Nanobody edits against the N-terminal domain of an FKBP-type isomerase

The binder, a nanobody (VHH), covers a mostly helical surface on the domain amino terminal to an FKBP-type peptidyl-prolyl isomerase from Pasteurellaceae. Much of this surface is nonpolar, with polar and charged side chains scattered through it. All structures and outcomes here come from computation, and none has been measured in an experiment.

Target sequence: MKKLMKPIFVCLTLAVLTACSSKSSWTRLNDSEVDQKSYAIAYGATAQTYADRVNESYDIDSFMNGVDDWYNKKVNLPVEQIRAMILNRLMDHNIYAYYSGVLYAADLQGNFNHLDPSCWDLVQTPSMTQGIHDAMLDIQKNKVRGDEYIKNGVEQILHLCVKTMVEDEHKQEVNSKAKGKKSAKAAQKQKSAK

Starting nanobody: QVQLQESGGGLVQPGGSLRLSCAASGFTFLIPEMRWYRQAPGEEREFVAFIIVYSDRTNYADSVKGRFTISRDNGKNTLYLQMNSLKPEDTAVYFCVAKPFMGPESWGQGTQVTVSS

Predicted complex (target, then binder):
């Protein structure tokens, strides 16, 4: 019953090749191609997340491969499974960095959805990937930016996101009056903290 | 990292007014939302109000609508809660909460408000 191929041949399948040979999965944009709001929110969010964490052995290339694989939809494991793997098991240093990048990219995307489901459509992932990368490098150099380019880009995207939220709330109010109930504002307020 | 420090709590008579302040420091430029919560002894924390920083949109719990006003200064690092027409039921520890874009909420230590009946 040796129908299945030898383990040696498994390394030649597409799934194993992705893990074995990732040299660099993302491409730096030219300055004129960078979307400022996408770059800035990603830079700021990364600084907000990682600026206070000591990580001198953190492999940024592996981390960024995880980020890029997530935004290009190459990650097949559910996020909750990846989270459990990181917390409960020892891993190779580079594999740990890779999956940390995957989780971070997923969390960053999810935080746009918490503001409004349409907010993620306002960003360009190649510019976000570059902002994440540059923030991770600047954190290691202890030179985190807070200049006007970053501040203006963050303000731009969050202002646009709030405008979308207002439009969505108006549509929901109109639909709720047609059905005689109040609805979606409870979802945004949720329960108390925690 | 955001650190929050509340002030302005105290003892006040029913019908009186009080203004709470919350100073934010640290990594403050990416905080899209700030809130006030309160907790009376033996009770769960209760939502009071929120403000969306980049638009100054606000919302309030029904129990405080028309009496309380959440605001922030143009300097952007201080949150306020103006409390008017105070009732004994408003007696609680009041907490300032910052909801950063990334990471967990930051909570202040709280300030006691006591409305004597």
């Amino acid at each position: 019953m040796k129908k299945l191929m030898k383990p040696i041949f498994v390394c030649l399948t597409l799934a194993v090749l992705t893990a074995c040979s990732s040299k660099s999965s993302w491409t730096r944009l030219n300055d004129s191609e960078v979307d400022q709001k996408s770059y800035a929110i990603a830079y700021g969010a990364t600084a907000q997340t990682y600026a206070d964490r000591v990580n001198e052995s953190y492999d940024i290339d592996s981390f960024m491969n995880g980020v890029d694989d997530w935004y290009n939809k190459k990650v097949n494991l559910p996020v909750e499974q990846i989270r459990a793997m990181i917390l409960n098991r020892l891993m190779d240093h580079n594999i740990y960095a890779y999956y940390s990048g995957v989780l971070y990219a997923a969390d960053l995307q999810g935080n746009f959805n918490h503001l409004d489901p349409s907010c993620w459509d306002l960003v360009q992932t190649p510019s976000m990937t570059q902002g994440i990368h540059d923030a991770m490098l600047d954190i290691q150099k202890n030179k985190v930016r807070g200049d006007e380019y970053i501040k203006n880009g963050v303000e731009q995207i969050l202002h646009l996101c709030v405008k979308t939220m207002v439009e969505d709330e108006h549509k929901q109010e109109v639909n709720s009056k047609a059905k005689g109930k109040k609805s979606a504002k409870a979802a945004q307020k949720q329960k108390s903290a925690k | 990292q955001v650190q929050l420090q509340e002030s302005g709590g105290g003892l006040v008579q029913p019908g009186g007014s009080l203004r709470l302040s919350c100073a934010a420091s640290g990594f403050t430029f990416l905080i899209p939302e700030m809130r006030w919560y309160r907790q009376a002894p033996g009770e769960e924390r209760e939502f009071v109000a929120f403000i969306i920083v980049y638009s100054d949109r606000t919302n309030y719990a029904d129990s405080v609508k028309g009496r309380f006003t959440i605001s922030r200064d143009n300097g952007k690092n201080t949150l306020y809660l103006q409390m008017n027409s105070l009732k004994p039921e408003d007696t609680a520890v009041y907490f300032c909460v910052a909801k950063p874009f990334m990471g967990p909420e930051s909570w202040g230590q709280g300030t006691q408000v006591t409305v004597s009946s």

Numbering runs sequentially along each chain and follows no antibody scheme. At the start, the binder's CDR1 lies against the target stretch from G44 to Q48, CDR2 follows the target helix from E155 to E169, and CDR3 sets F101 and M102 among target A45, L108, N111 and their neighbours. Each round edits the reference, meaning the best design so far, and is compared with it.

Round 1 makes M102W in CDR3, and predicted affinity falls sharply. The methionine lies among target A45, Q48, Y104, D107, L108 and N111, with a backbone hydrogen bond to Q48. The tryptophan variant cannot be placed reliably on the target. A space that suits a slim, flexible chain probably has no room for a rigid double ring.

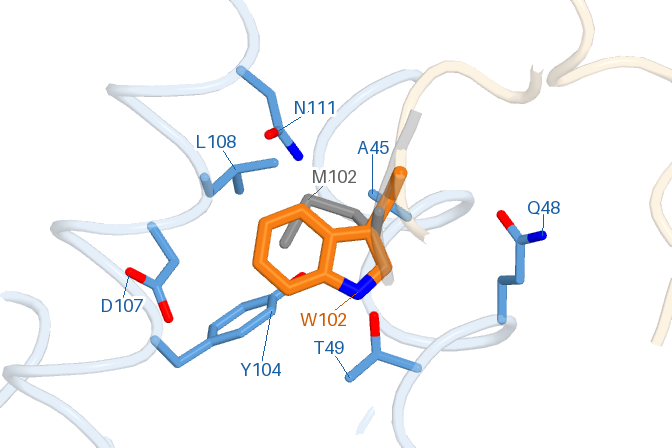
M102W, with the old side chain in gray, the new one in orange and target residues, including Q48, Y104 and L108, in blue. Dashes in these pictures mark polar contacts in a single prediction; the text counts only contacts that most of the models share.

With Y54I+S55V+N59D in CDR2, round 2 leaves predicted binding about the same. I54 keeps the tyrosine's contact with target E155 and trades L158 for H159 and V162. V55 meets target V162 as the serine does, position 59 stays out of contact, and binder F101 loses target L115. The gains and losses may cancel, and the reference is unchanged.

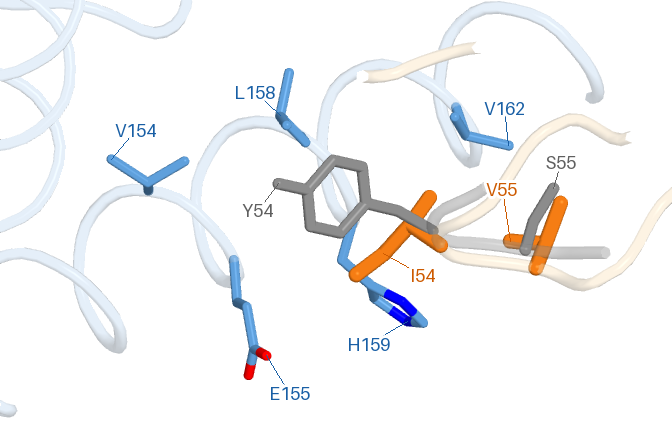
Y54I+S55V near target E155, L158, H159 and V162.

Round 3, T58I in CDR2, is predicted to be harmless but brings no gain. Neither side chain holds a steady contact with the target, so the added nonpolar surface has no partner there. Binder P32 and R57 lose target L115 and V166, respectively, at no evident cost. The edit is not kept.

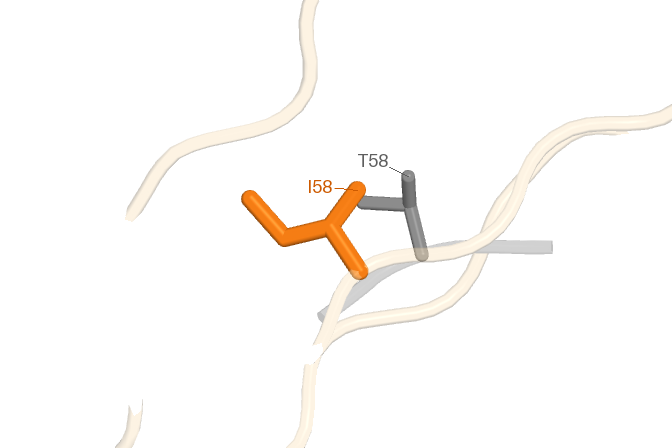
T58I, with no target residue near enough to draw.

Round 4 combines F27Y+F29W+S55N, and predicted affinity stays roughly level. In a shifted pose, Y27 keeps target A47 but exchanges Q48 for V144. W29 adds target G146, K151 and V154 to the phenylalanine's G44 and I150, while N55 stays on V162. Binder Y54 gains a backbone hydrogen bond with target H159, and binder R57 loses V166. The wider reach yields no net benefit, and the reference stands.

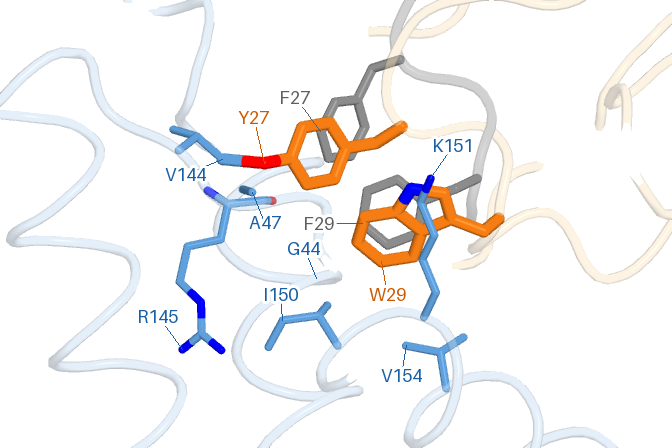
F27Y+F29W beside target A47, V144, I150, K151 and V154.

In round 5, F29Y+R35K in CDR1 is predicted to stabilize the complex. Y29 gives up target G44, keeps I150 and adds K151 and V154, while position 35 has no steady contact either way. Binder Y54 gains target H159, although binder L30 and F101 lose their backbone hydrogen bonds to target Q48 and N111, and F101 also leaves A45. A ring covering nonpolar residues and the stem of a lysine is a plausible source of the gain, but the edits are not tested apart. Both enter the reference.

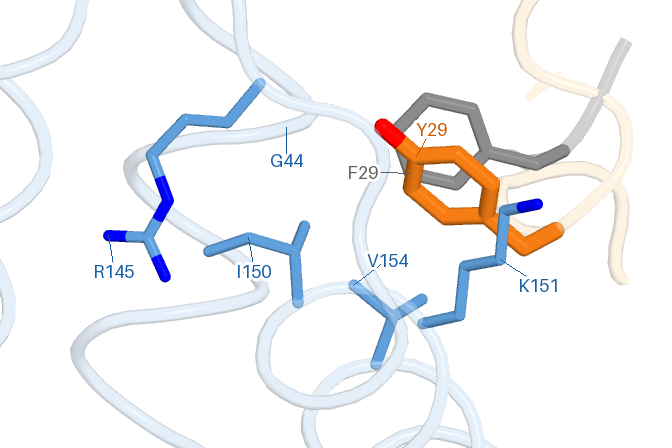
F29Y near target G44, I150, K151 and V154.

Round 6 tries L30A+P100S, and predicted binding is far weaker. In the reference, L30 in CDR1 touches target G44, A45, Q48 and V154, and P100 in CDR3 rests on Q48. The variant has no dependable modelled position. Alanine may leave a gap, and serine may loosen the loop just ahead of F101; either could be responsible.

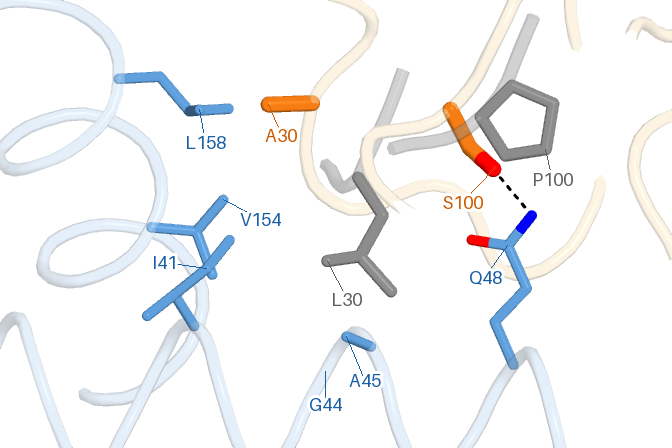
L30A+P100S with target G44, A45, Q48 and V154.

E33Y+K35R+R57K, in round 7, is predicted to be helpful. Y33 in CDR1 reaches target V162, where the glutamate has no steady partner, and position 35 returns to arginine, still out of contact. K57 in CDR2 loses the arginine's contact with target V166 and its salt bridge to E169. The pose shifts, and binder Y29 and F101 regain target G44 and A45, respectively. Replacing an acid with a ring beside a nonpolar patch may outweigh the lost salt bridge, though no edit is isolated. This set becomes the reference.

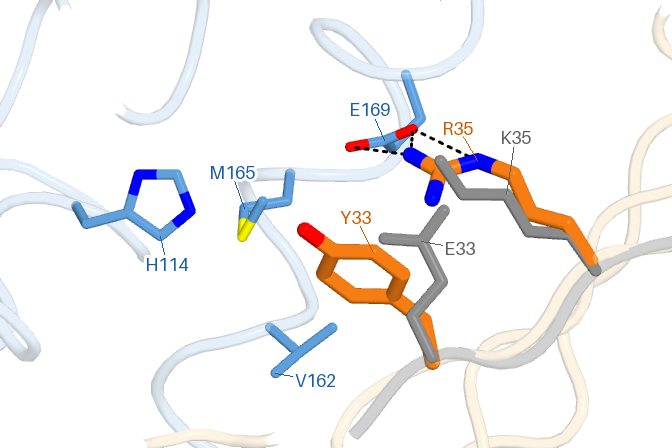
E33Y+K35R near target V162, M165 and E169, with the old binder laid onto the new pose.

Round 8 makes F27I in CDR1, and predicted affinity falls. Isoleucine touches the same target residues, A47 and Q48, so the contacts alone do not explain the loss. A flat ring may cover this spot better than a branched chain, and F27 stays.

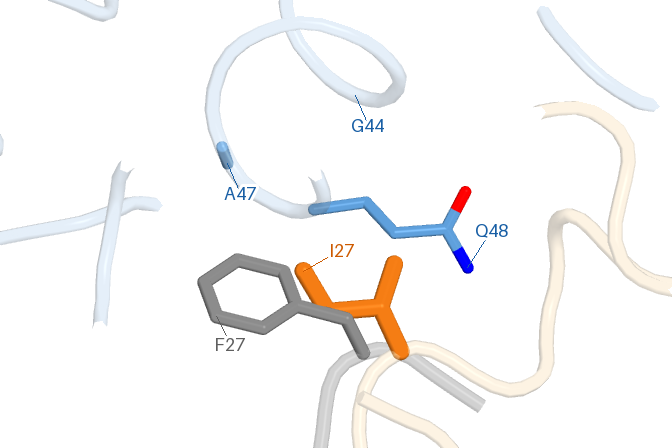
F27I beside target G44, A47 and Q48.

Round 9 pairs R35L+I52D and is predicted to destabilize the complex. The pose moves, L35 only grazes target E173, and binder F101 gains target L158. In CDR2, I52 covers target V162 and V166, whereas D52 keeps only V166. A charge against these valines is probably unfavorable, although losing the arginine could also matter. Neither edit is kept.

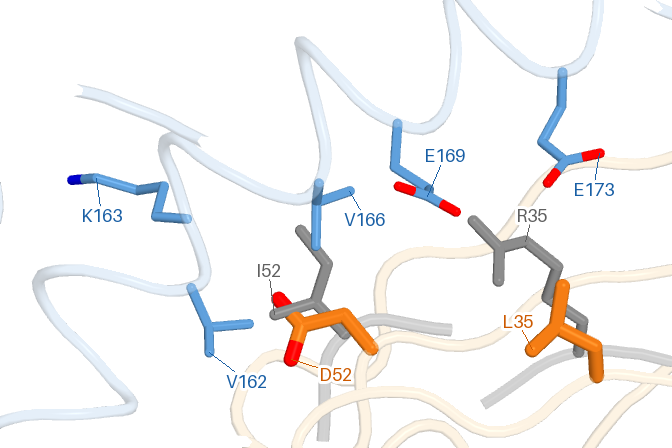
R35L+I52D near target V162, V166, E169 and E173.

Y29D, in round 10, is predicted to be very harmful. The tyrosine spans target G44, I150, K151 and V154, but the aspartate just brushes V154. As the pose shifts, binder F27 loses target A47 and binder L30 gains A45. Even with a target lysine nearby, this site appears to need a broad ring more than a short acid.

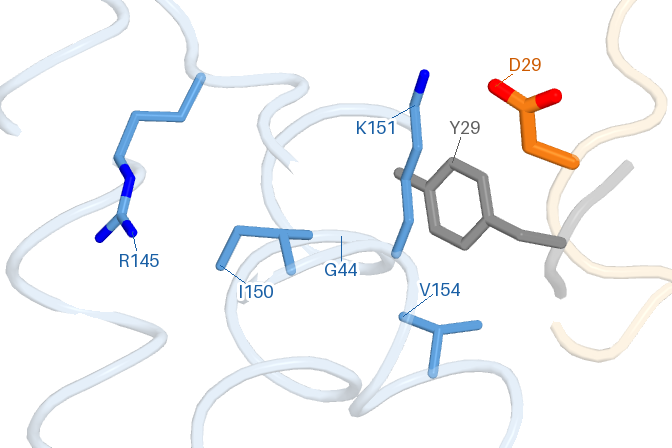
Y29D with target G44, I150, K151 and V154.

Round 11 introduces F101Q in CDR3, and predicted affinity drops steeply. The phenylalanine is surrounded by target I41, A45, L108, N111, F112 and L115. With glutamine, the model finds no trustworthy arrangement of the complex. A polar amide is likely a poor filling for this largely hydrophobic pocket.

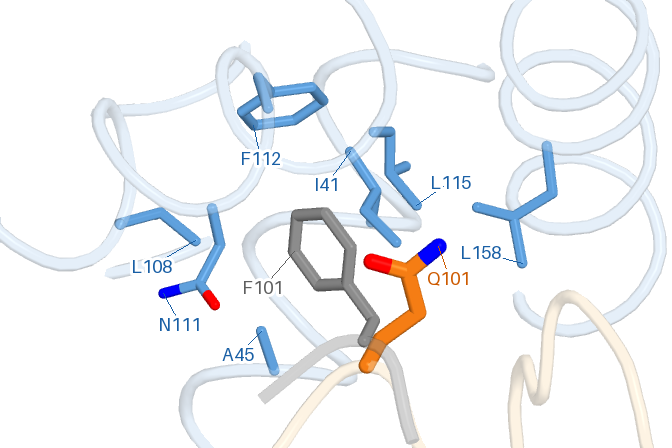
F101Q among target I41, L108, F112 and L115, with the variant laid onto the earlier design's pose.

For round 12 the edit is P32I in CDR1, and predicted binding is stronger. Proline only skims target L115, L158 and V162, whereas isoleucine sits firmly against L115, L158 and M165. Binder F101 also gains target L158. The larger side chain seems to fill a loosely occupied hydrophobic space next to the F101 pocket. This single edit joins the reference.

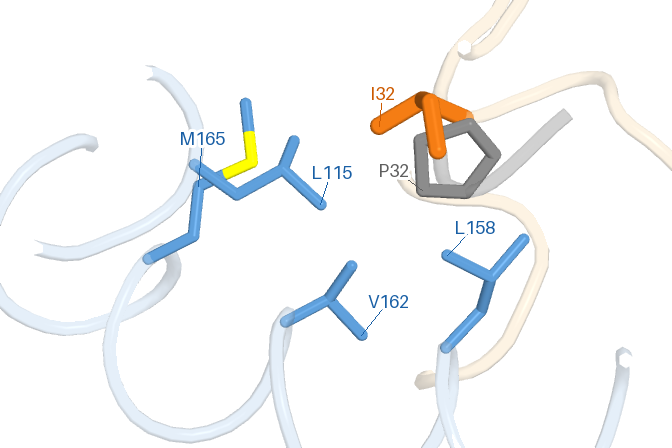
P32I among target L115, L158, V162 and M165.

Round 13, L30N+I32L+S55A, is predicted to destabilize the complex severely. N30 replaces the leucine's nonpolar contacts at target G44, Q48 and V154 with hydrogen bonds to Q48 and the backbone of G44. L32 keeps target L115 and L158 but loses M165, and A55 remains marginal. Binder F27 and M102 gain target V144 and D107, respectively, while binder F101 loses A45. The new hydrogen bonds apparently fail to repay the lost nonpolar contact, though the cost cannot be assigned to one edit.

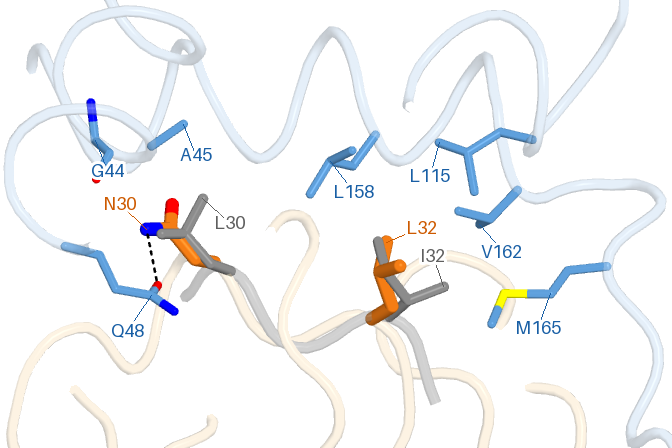
L30N+I32L near target G44, Q48, L115, L158 and M165.

In round 14, S55E in CDR2 makes little difference to predicted affinity. Serine makes only faint contact with target V162 and V166. In a shifted pose, glutamate hydrogen bonds to target H159 and lies along V162 and K163. Water may compete for such polar contacts at the rim of the interface. The reference keeps S55.

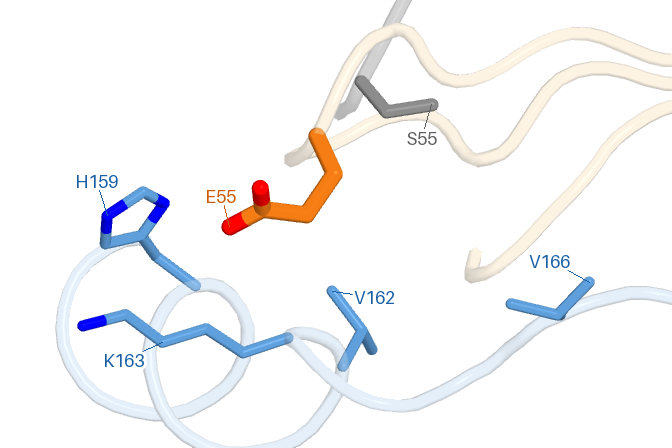
S55E beside target H159, V162, K163 and V166.

Round 15 places G103R in CDR3 and is predicted to be neutral. Unlike the glycine, arginine reaches target Q48, but it also brings its positive charge close to target R53. The pose shifts, binder F101 loses target L158, and binder M102 loses its backbone hydrogen bond to Q48. These costs may offset the new contact, and the edit is dropped.

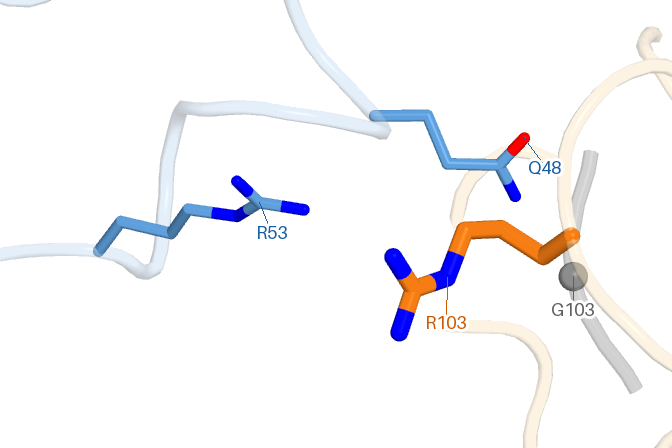
G103R with target Q48 and R53.

With L30K+Y33T in CDR1, round 16 gives much weaker predicted binding. K30 keeps target V154 and reaches L158 but leaves G44 and Q48, while T33 retains only a trace of the tyrosine's contact with target M165. The pose changes: binder Y29 moves from target I150 and K151 toward A45 and Q48, and binder F27 loses A47. Both the charge in a nonpolar site and the missing ring may contribute.

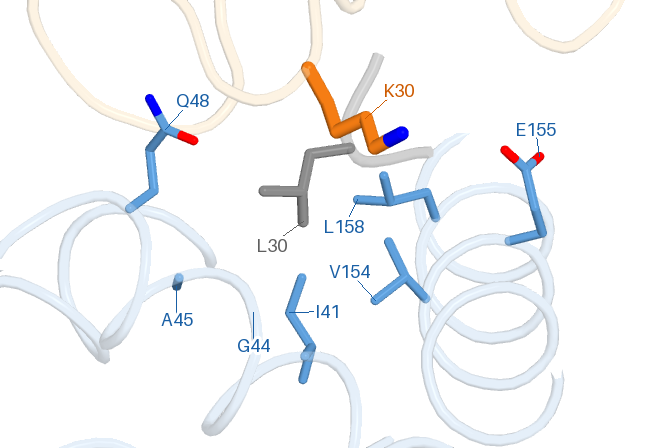
L30K near target G44, Q48, V154 and L158.

Round 17 makes Y54G in CDR2, which is predicted to be harmful. The tyrosine lies on target E155 and L158 and has a backbone hydrogen bond with H159. Glycine holds none of these, and binder I32 loses target L115. Since isoleucine is tolerated here alongside other edits in round 2, the need is probably for bulk more than for a ring.

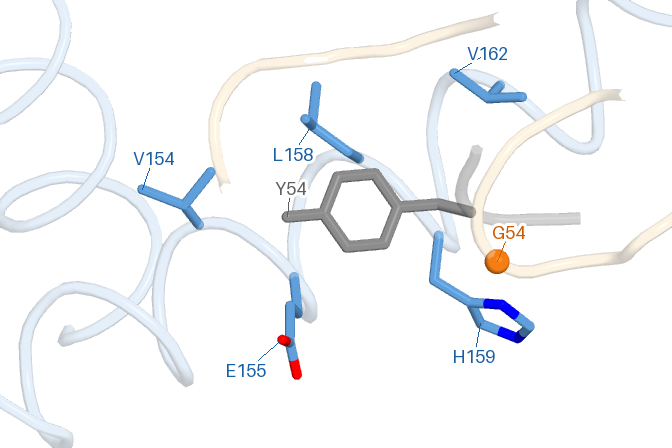
Y54G beside target E155, L158 and H159.

Round 18 tests L30R alone, and predicted affinity falls a long way. Of the leucine's target partners, G44, Q48 and V154, arginine keeps only V154. In the shifted pose, binder F27 loses target A47, Y29 loses I150, and M102 loses its backbone hydrogen bond to Q48. A long, charged chain seems not to fit here and to unsettle the neighbouring contacts.

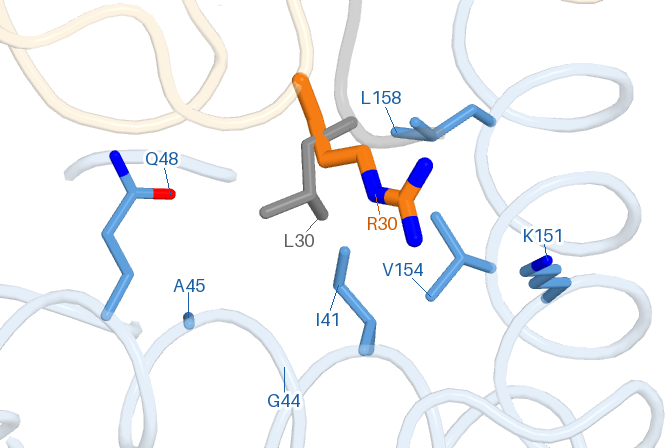
L30R with target G44, Q48, K151 and V154.

The best design is the reference from round 12, which carries F29Y+P32I+E33Y+R57K, with position 35 back at its original arginine. Its predicted binding is far stronger than that of the starting nanobody, and its interface is modelled with confidence. In this model, binder R35 forms a salt bridge with target E169, binder F50 also touches E169, and binder K57 meets target V166.

Best design: QVQLQESGGGLVQPGGSLRLSCAASGFTYLIIYMRWYRQAPGEEREFVAFIIVYSDKTNYADSVKGRFTISRDNGKNTLYLQMNSLKPEDTAVYFCVAKPFMGPESWGQGTQVTVSS

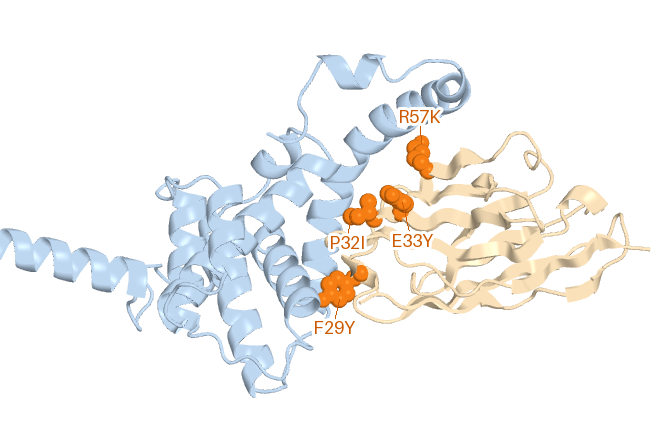
The whole final complex, with the target in pale blue, the binder in pale orange and side chains that differ from the start as orange spheres.

Against this target, the predictions favor well-fitted nonpolar side chains at the center of the interface. In the binder's CDR3, that means F101 in the pocket lined by target I41, L108, F112 and L115, and a slim M102 beside target Y104 and L108. In CDR1 they favor phenylalanine at 27, an aromatic ring at 29 over target I150, K151 and V154, and isoleucine at 32 against target L115, L158 and M165. Leucine at 30 is predicted to be hard to replace: every variant that changes it fares far worse, although only arginine is tried alone. CDR2 benefits from bulk at 54, while the evidence for Y33 and I52 comes only from combined edits.

The predictions argue against charge at binder positions 29 and 30, and probably 52, and against glutamine at 101, tryptophan at 102 and glycine at 54. The substitutions tried at 55, 58, 59 and 103 bring no predicted gain, even where they add contacts.